# Reshaping a minibinder against an archaeal ester cyclase

Target, an ester cyclase from Archaea: MIDSVERKIFSLIDENKAIGRKMMEAVNKQDLDALDDLLVPEYMNKQLKLQSREDLKEILRRQYKGMPDVHRTLEDIIADENSVWIKVTITGTHTGEYRGIAPTGKKYVMEAVPHYRIVDGKIVEGWSVWNPLDLFKQLGVIEYNGFPDEIIQPI

Starting minibinder: GLSPKEFKIFLYLIDNAKNEEMAELVIEAFAFASFYVDPDDPRDREFLEKAQAKLKKLKEEKQ

The predicted pose of the binder on its target:
């Protein structure tokens, strides 16, 4: 017999996975208004120095501008009662100006693992693991052989 | 944390950022690759100071 505390934890895990899926769906649809239902207004991300949900929307708008066909494929998802981890493959083509980088026309493929801390059914904090040097290499901003041992400037 | 080679790449990227938006992107990428930026750590402070100086220079050139 599973006690009532264990049943509540399993229900939270399922709810937190659903929040993670809804987040990826909203971002893929480029439906930034849907984030109002998923994130608290004071959402933070220390890696990006974001202090609000509106700051996250601006980061995403910049991505959509440079990479209007960006798509996140959900590869795996795990959660506990307080958080969700999501493994995604991110694909697209750099056809617009991205964050001050003129369009290169290059296709890219990246892996990322966003993590969201969840309180009372809302995302309060985000964090992620991804390799930004790999993106810069794919876009031609820098060149190197695998792991960075030496910088080879773009021609 | 960043390897010494990765840190040198970020110094190169910030020194060669062509505009404010690229400099901001490099700063964000540094934070992602480091997992945590500590302004009291001498390496992280060196990068942050170069990034701040670069942003100031780029803002002045835009004017």
């Amino acid at each position: 017999m599973i006690d009532s505390v264990e049943r509540k934890i399993f229900s939270l895990i399922d709810e937190n996975k659903a929040i993670g899926r809804k987040m990826m769906e909203a971002v893929n649809k480029q439906d930034l208004d849907a984030l109002d239902d998923l994130l608290v207004p004071e959402y933070m991300n220390k890696q990006l120095k974001l202090q609000s949900r509106e700051d996250l929307k601006e980061i995403l708008r910049r991505q959509y501008k440079g990479m209007p066909d960006v798509h996140r494929t959900l590869e795996d998802i795990i959660a506990d009662e307080n958080s969700v981890w999501i493994k995604v493959t991110i694909t697209g083509t750099h056809t617009g100006e991205y964050r001050g980088i003129a369009p290169t026309g290059k296709k890219y493929v990246m892996e990322a693992v966003p993590h969201y801390r969840i309180v009372d059914g809302k995302i309060v904090e985000g964090w992620s693991v991804w390799n930004p040097l790999d993106l810069f290499k794919q876009l031609g901003v820098i060149e190197y052989n695998g792991f960075p041992d030496e910088i080879i400037q773009p021609i | 944390g960043l390897s010494p080679k990765e840190f040198k790449i970020f110094l190169y990227l910030i020194d060669n950022a062509k505009n404010e938006e690229m400099a901001e992107l490099v700063i964000e990428a540094f934070a992602f690759a480091s997992f945590y930026v500590d302004p009291d750590d001498p390496r992280d402070r060196e990068f942050l100071e170069k990034a701040q100086a670069k942003l100031k220079k780029l803002k002045e050139e835009k004017q």

All structures and outcomes here are computed predictions rather than measurements, and real binding may differ.

## Round 1

What does p.Ala33Asn do in the binder's second helix, where Ala33 rests against the target's Pro132?

Prediction: The variant is expected to be a weaker binder than the starting design, which remains the incumbent. It has no reliable placement on the target. The larger, polar side chain may be hard to accommodate in this particular design.

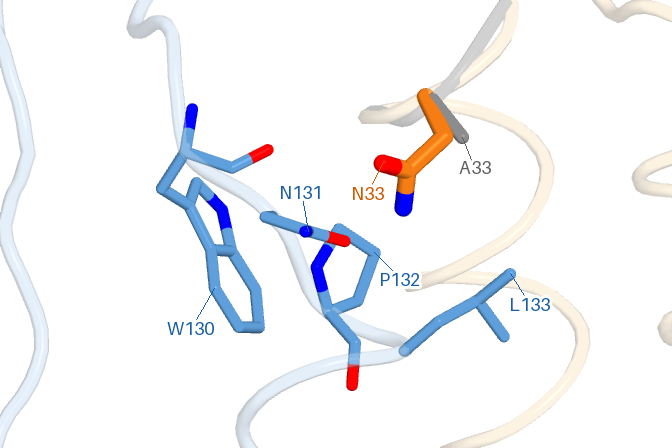
Binder substitution p.Ala33Asn overlaid on the earlier pose, with the old side chain gray, the new one orange and target residues Trp130 to Leu133 blue. In every panel, a dashed line is a polar contact in that particular model; the discussion ignores those that don't recur across predictions.

## Round 2

How does p.Asn19Ser/p.Glu24Tyr/p.Phe32Asn fare? The binder's loop residue Asn19 hydrogen-bonds to the backbone of target Gly100. In helix 2, Glu24 grazes target Arg62 and Arg99, while Phe32 lies against Gln47, Leu48 and Trp130.

Prediction: Together these substitutions are predicted to weaken binding, and the new contacts are uncertain. Lost aromatic packing is a plausible cause, but this round cannot separate the three changes.

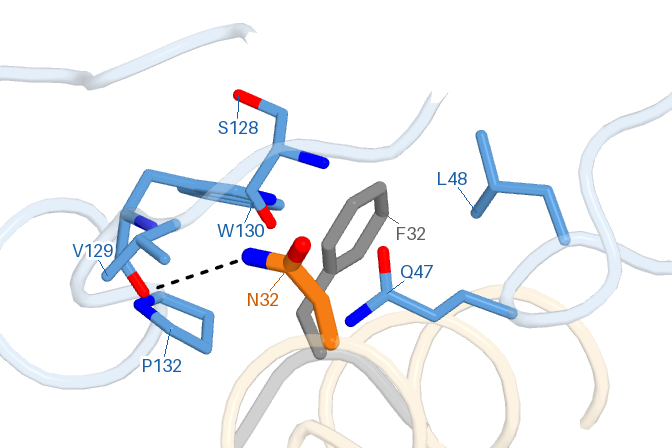
The p.Phe32Asn site with target Gln47, Leu48, Trp130 and Pro132.

## Round 3

Binder Glu28, in helix 2, touches target Leu48 and forms a salt bridge with Arg99. What follows from p.Glu28Trp?

Prediction: A weaker binder is expected, with no dependable bound arrangement. Tryptophan cannot pair with arginine's positive charge as a carboxylate does, and its bulk may also interfere.

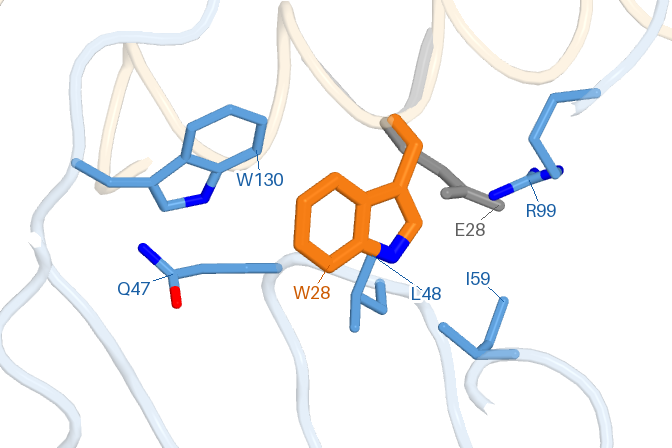
Substitution p.Glu28Trp overlaid on the earlier pose, near target Leu48 and Arg99.

## Round 4

What happens to helix 2 with p.Leu25Lys/p.Glu28Gln/p.Phe32Asn? Binder Leu25 sits against target Tyr98, Arg99 and Phe136, Glu28 meets target Leu48 and Arg99, and Phe32 covers target Gln47, Leu48 and Trp130.

Prediction: The combination is predicted to weaken binding, and the variant cannot be placed with confidence. It gives up hydrophobic packing and a negative charge at once, and either loss could matter.

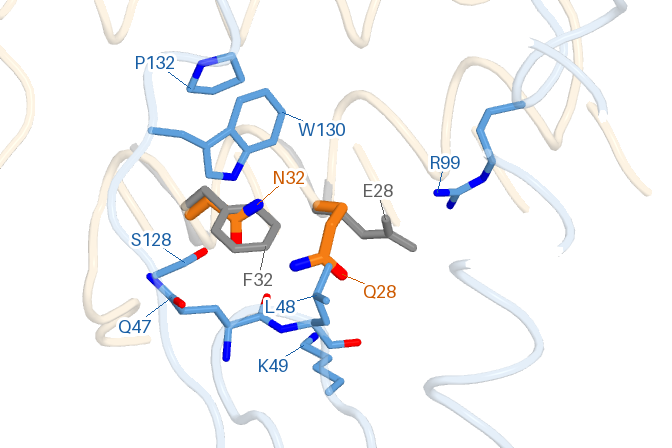
Substitutions p.Glu28Gln/p.Phe32Asn overlaid on the earlier pose, with target Gln47, Leu48, Arg99 and Trp130.

## Round 5

In the binder's first helix, Ile9 contacts target Leu133 and Ile142. What is the effect of p.Ile9Gln?

Prediction: Binding is expected to stay about the same, so the incumbent stands. In a shifted pose, Gln9 touches target Ile142 and Glu143 and hydrogen-bonds to the latter's backbone. Binder Lys5 gains a salt bridge to Glu143, while binder Phe10 leaves target Leu133 and Asn19 loses its bond to target Gly100. Such gains and losses may cancel.

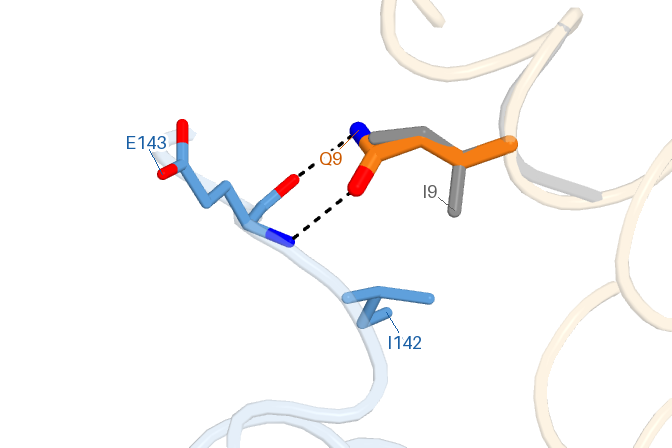
Substitution p.Ile9Gln beside target Ile142 and Glu143, with the old binder overlaid on the new pose.

## Round 6

What comes of p.Lys8Met/p.Asn19Met/p.Glu24Lys? Binder Lys8, in helix 1, only brushes target Ile151. Asn19 bonds to target Gly100, and Glu24 lies just within reach of target Arg62 and Arg99.

Prediction: This design is expected to be a weaker binder, and its position is unresolved. Removing the loop's hydrogen bond or bringing lysine near the arginines could be responsible, though neither change is isolated.

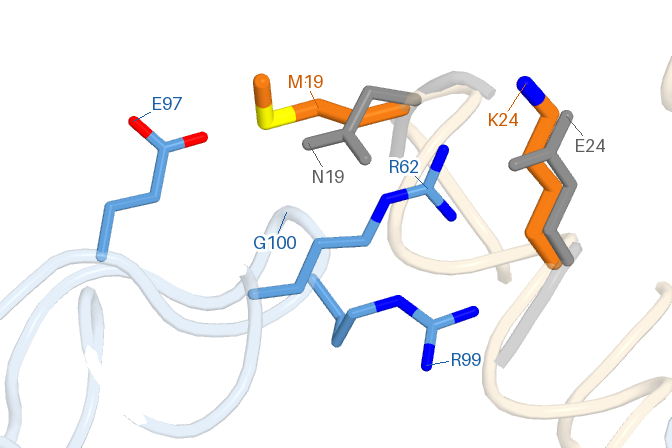
Substitutions p.Asn19Met/p.Glu24Lys overlaid on the earlier pose, with target Arg62, Arg99 and Gly100.

## Round 7

Binder Lys5, in helix 1, makes only glancing contact with target Asp149. How does p.Lys5Tyr compare?

Prediction: It is predicted to leave binding essentially unchanged and is not kept. Tyr5 leans on target Phe147, but this peripheral aromatic contact apparently adds little.

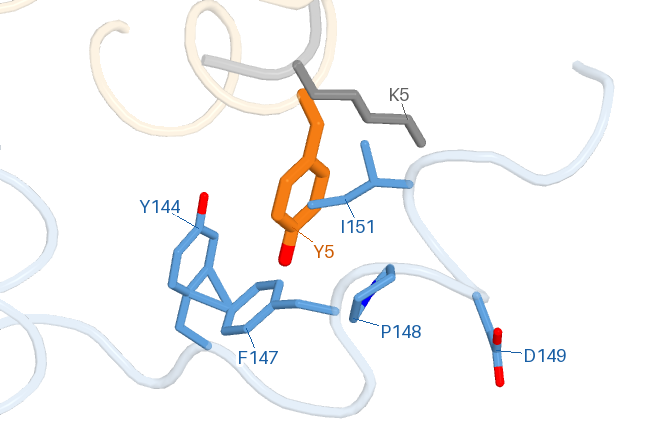
Substitution p.Lys5Tyr with target Tyr144, Phe147 and Asp149.

## Round 8

What does p.Phe32Asn do alone, replacing the binder ring that lies against target Gln47, Leu48 and Trp130?

Prediction: The substitution is predicted to weaken binding, leaving no trustworthy pose. A short amide probably cannot cover leucine and tryptophan as a phenyl ring does. This loss may also have contributed in rounds 2 and 4.

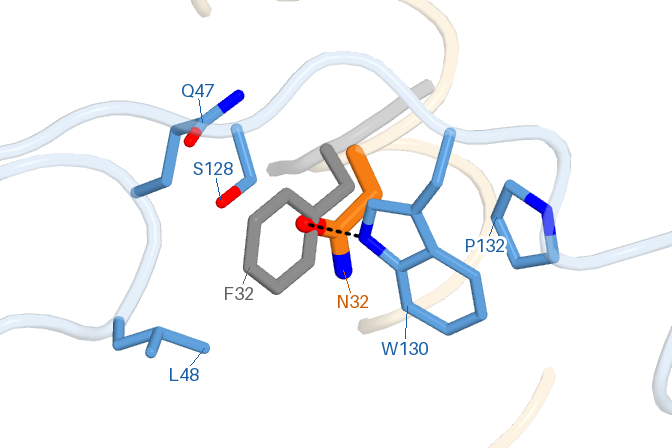
Substitution p.Phe32Asn among target Gln47, Leu48, Trp130 and Pro132.

## Round 9

Binder Leu13, in helix 1, nestles against target Phe136 and Ile142. What does p.Leu13Trp bring?

Prediction: The result is expected to be a weaker binder, with no clear docking position. Tryptophan is still hydrophobic, so its size or shape is the likely difficulty.

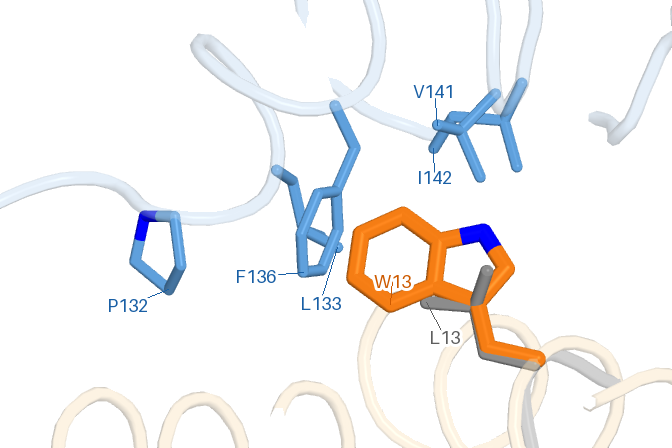
Substitution p.Leu13Trp overlaid on the earlier pose, with target Phe136, Val141 and Ile142.

## Round 10

How does p.Glu24Arg play out, given that binder Glu24 only skims target Arg62 and Arg99?

Prediction: Reversing the charge is predicted to weaken binding. No reliable contacts emerge, but the glutamate may complement the nearby arginines without a close salt bridge. The tyrosine and lysine tried here in combinations also removed that negative charge.

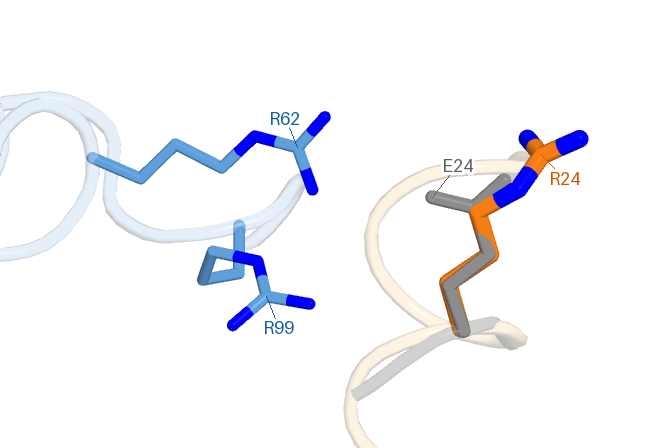
Substitution p.Glu24Arg overlaid on the earlier pose, near target Arg62 and Arg99.

## Round 11

What happens with p.Leu25Phe, where the binder's leucine meets target Tyr98, Arg99 and Phe136?

Prediction: The variant is expected to be a much stronger binder and becomes the incumbent. Phe25 keeps those partners and also reaches target Ile101 and Trp130. The pose shifts, bringing binder Ile9 against target Tyr144 and Met22 against target Gly100, while binder Phe35 leaves target Trp127. The broader ring probably fills this largely aromatic pocket more completely than leucine.

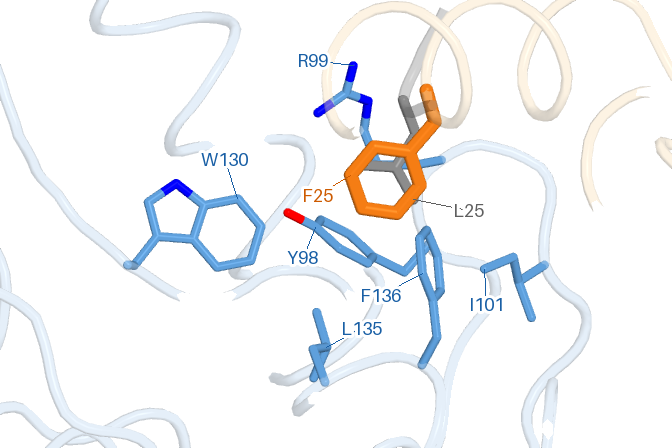
Substitution p.Leu25Phe among target Tyr98, Arg99, Ile101, Trp130 and Phe136.

## Round 12

With Phe25 in the binder, what does p.Ala33Asn do? Ala33 still rests on target Pro132.

Prediction: This time it is predicted to strengthen binding, and it is carried forward. Asn33 retains the Pro132 contact and hydrogen-bonds to target Asn131 and the backbone of Leu133, although binder Ile9 parts from target Tyr144. The contrast with round 1 suggests that the pose adopted with Phe25 puts the amide within reach of these partners.

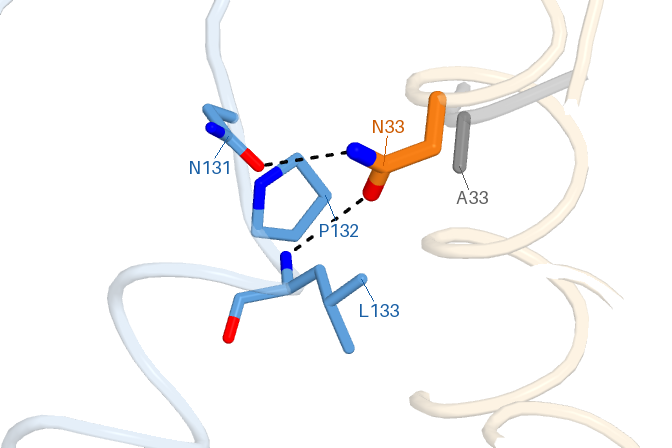
Substitution p.Ala33Asn beside target Asn131, Pro132 and Leu133.

## Round 13

Binder Glu28 still touches target Leu48 and pairs with Arg99. How does p.Glu28Leu fare?

Prediction: A much weaker binder is expected. Leu28 preserves the Leu48 contact but loses the salt bridge, and new packing between binder Asn33 and target Leu133 does not compensate. Together with round 3, this suggests that charge matters more here than hydrophobic surface.

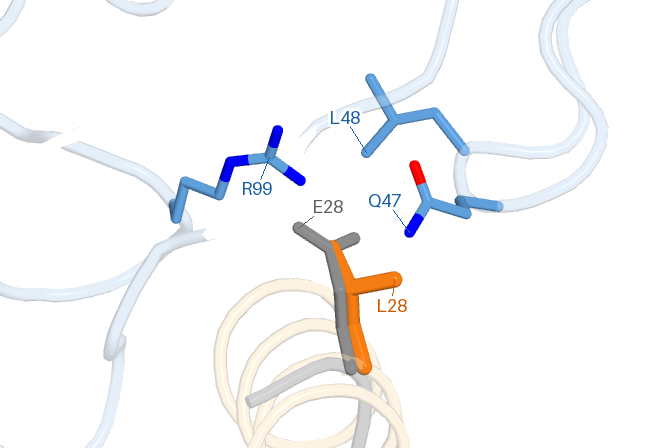
Substitution p.Glu28Leu with target Gln47, Leu48 and Arg99.

## Round 14

What follows from p.Asn19Gly/p.Ala29Met/p.Arg43Phe? Binder Asn19 bonds to target Gly100, Ala29 in helix 2 fits against target Pro132 and Phe136, and Arg43 in helix 3 has no consistent target partner.

Prediction: The set is predicted to weaken binding sharply, with no credible bound position. Methionine may crowd the space that alanine occupies, and glycine removes the loop's bonding side chain, but their separate effects are unknown.

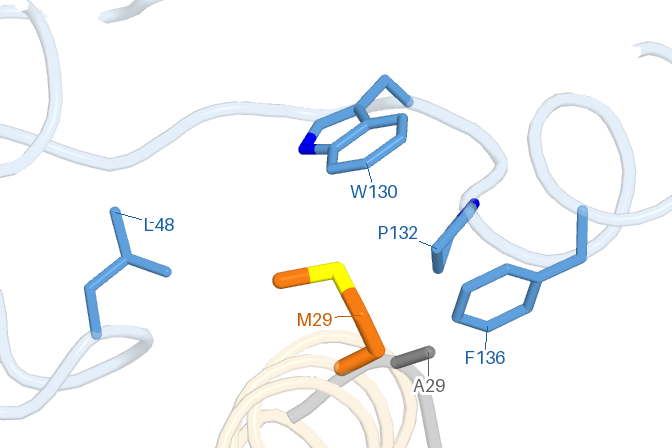
The p.Ala29Met site with target Leu48, Trp130, Pro132 and Phe136.

## Round 15

What does p.Lys5Gln/p.Lys8Arg/p.Ile9Asp do in helix 1? In the incumbent, Lys5 brushes target Phe147, Lys8 lies against it, and Ile9 contacts target Leu133, Ile142 and Phe147.

Prediction: This design is expected to be a stronger binder, and all three substitutions enter the incumbent. Asp9 still touches Leu133 and Ile142 and adds a salt bridge to target Lys137. Gln5 grazes target Tyr144, and Arg8 has no lasting contact. Elsewhere, binder Tyr12 hydrogen-bonds to the backbone of target Glu143, and Leu13 reaches target Val141. The new charge pair is a plausible contributor, but no variant tests Asp9 alone.

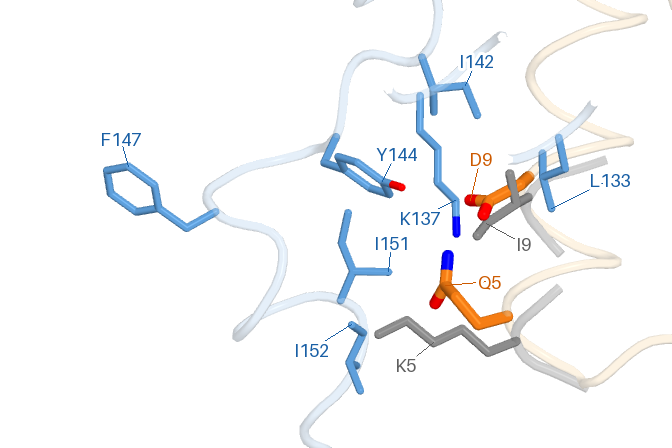
Substitutions p.Lys5Gln/p.Ile9Asp with target Leu133, Lys137, Ile142, Tyr144 and Phe147.

## Round 16

Binder Asn33 now sits against target Pro132 and Leu133, bonding to Asn131 and the Leu133 backbone. What is the effect of p.Asn33Ala?

Prediction: The reversal is predicted to weaken binding greatly, so Asn33 stays. Alanine scarcely reaches Pro132, and binder Tyr12 loses its hold on target Glu143, though Phe35 gains contact with target Val129. The amide's hydrogen bonds appear important in designs carrying Phe25.

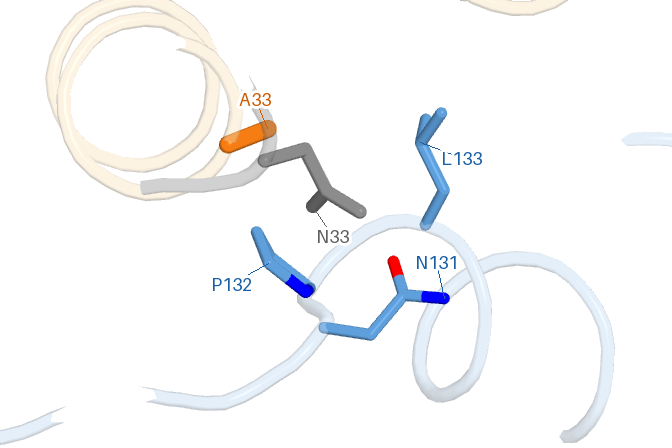
Substitution p.Asn33Ala beside target Asn131, Pro132 and Leu133.

## Round 17

How does p.Leu13Glu compare, at a binder position that contacts target Phe136, Val141 and Ile142?

Prediction: The variant is expected to be a far weaker binder, and its placement is uncertain. Burying a carboxylate among nonpolar side chains is probably costly. With round 9, this points to a site that favors both hydrophobicity and moderate size.

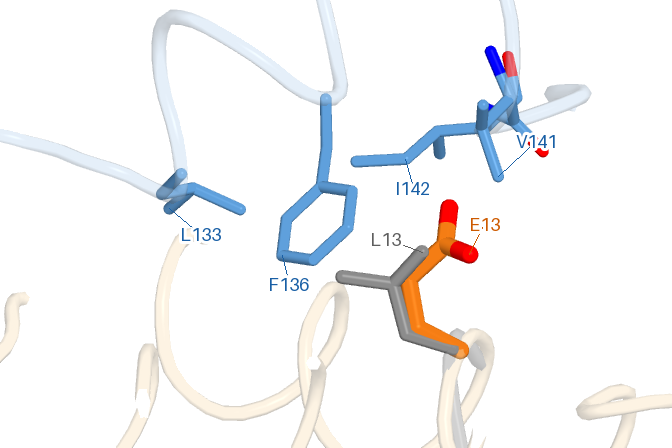
Substitution p.Leu13Glu overlaid on the earlier pose, with target Phe136, Val141 and Ile142.

## Round 18

Binder Phe10, in helix 1, leans on target Leu133. What comes of p.Phe10Tyr?

Prediction: The added hydroxyl is predicted to weaken binding. Tyr10 still meets Leu133, but binder Tyr12 separates from target Glu143, and binder Phe25 from target Trp130. The local contact does not explain the result; a subtle change in how the helices sit might.

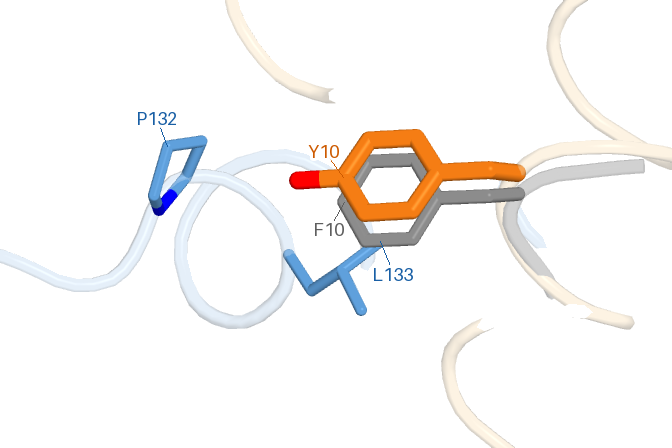
Substitution p.Phe10Tyr near target Pro132 and Leu133.

## Round 19

What does p.Phe25Tyr do to the binder ring lying among target Tyr98, Arg99, Ile101, Trp130 and Phe136?

Prediction: A much weaker binder is expected, and the incumbent holds. Tyr25 keeps these partners except Trp130. Binder Met22 also loses its backbone hydrogen bond with target Arg99, and Phe32 loses contact with target Leu48. The pocket probably lacks either room or a polar partner for the hydroxyl.

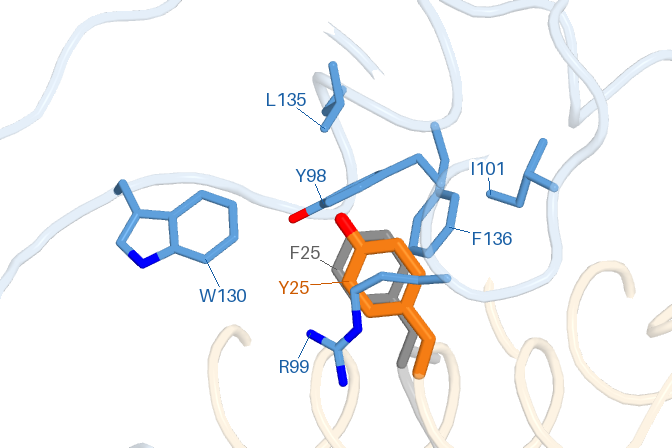
Substitution p.Phe25Tyr among target Tyr98, Arg99, Ile101, Trp130 and Phe136.

## Which design ranks best overall?

The incumbent from round 15 carries p.Lys5Gln/p.Lys8Arg/p.Ile9Asp/p.Leu25Phe/p.Ala33Asn. It is expected to be a much stronger binder than the starting design, and its interface is predicted with confidence.

Its sequence: GLSPQEFRDFLYLIDNAKNEEMAEFVIEAFAFNSFYVDPDDPRDREFLEKAQAKLKKLKEEKQ

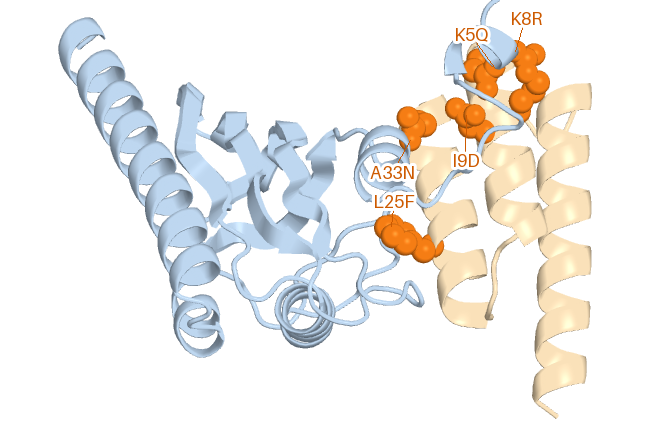
The whole final complex, with the target pale blue, the binder pale orange and side chains that differ from the start shown as orange spheres.

## What does this target want from a binder?

The predictions favor a closely fitted hydrophobic center. Phenylalanine suits binder position 25, facing target Tyr98, Ile101, Trp130 and Phe136, and position 32, facing target Leu48 and Trp130. Position 13 favors leucine against target Phe136, Val141 and Ile142, and position 10 favors phenylalanine against target Leu133.

Around that center, they favor matched polar groups. Binder Glu28 pairs with target Arg99, and Glu24 supplies negative charge near target Arg62 and Arg99. Binder Asn33 bonds to target Asn131 and the Leu133 backbone, but helps only once Phe25 is present. Position 9 tolerates a polar residue, and aspartate there can pair with target Lys137. The case for Asp9, like that for keeping binder Asn19 and the small Ala29, rests on combined substitutions.

The predictions argue against tyrosine at binder positions 10 and 25, tryptophan or glutamate at 13, a positive charge at 24, hydrophobic replacements at 28 and a small amide at 32.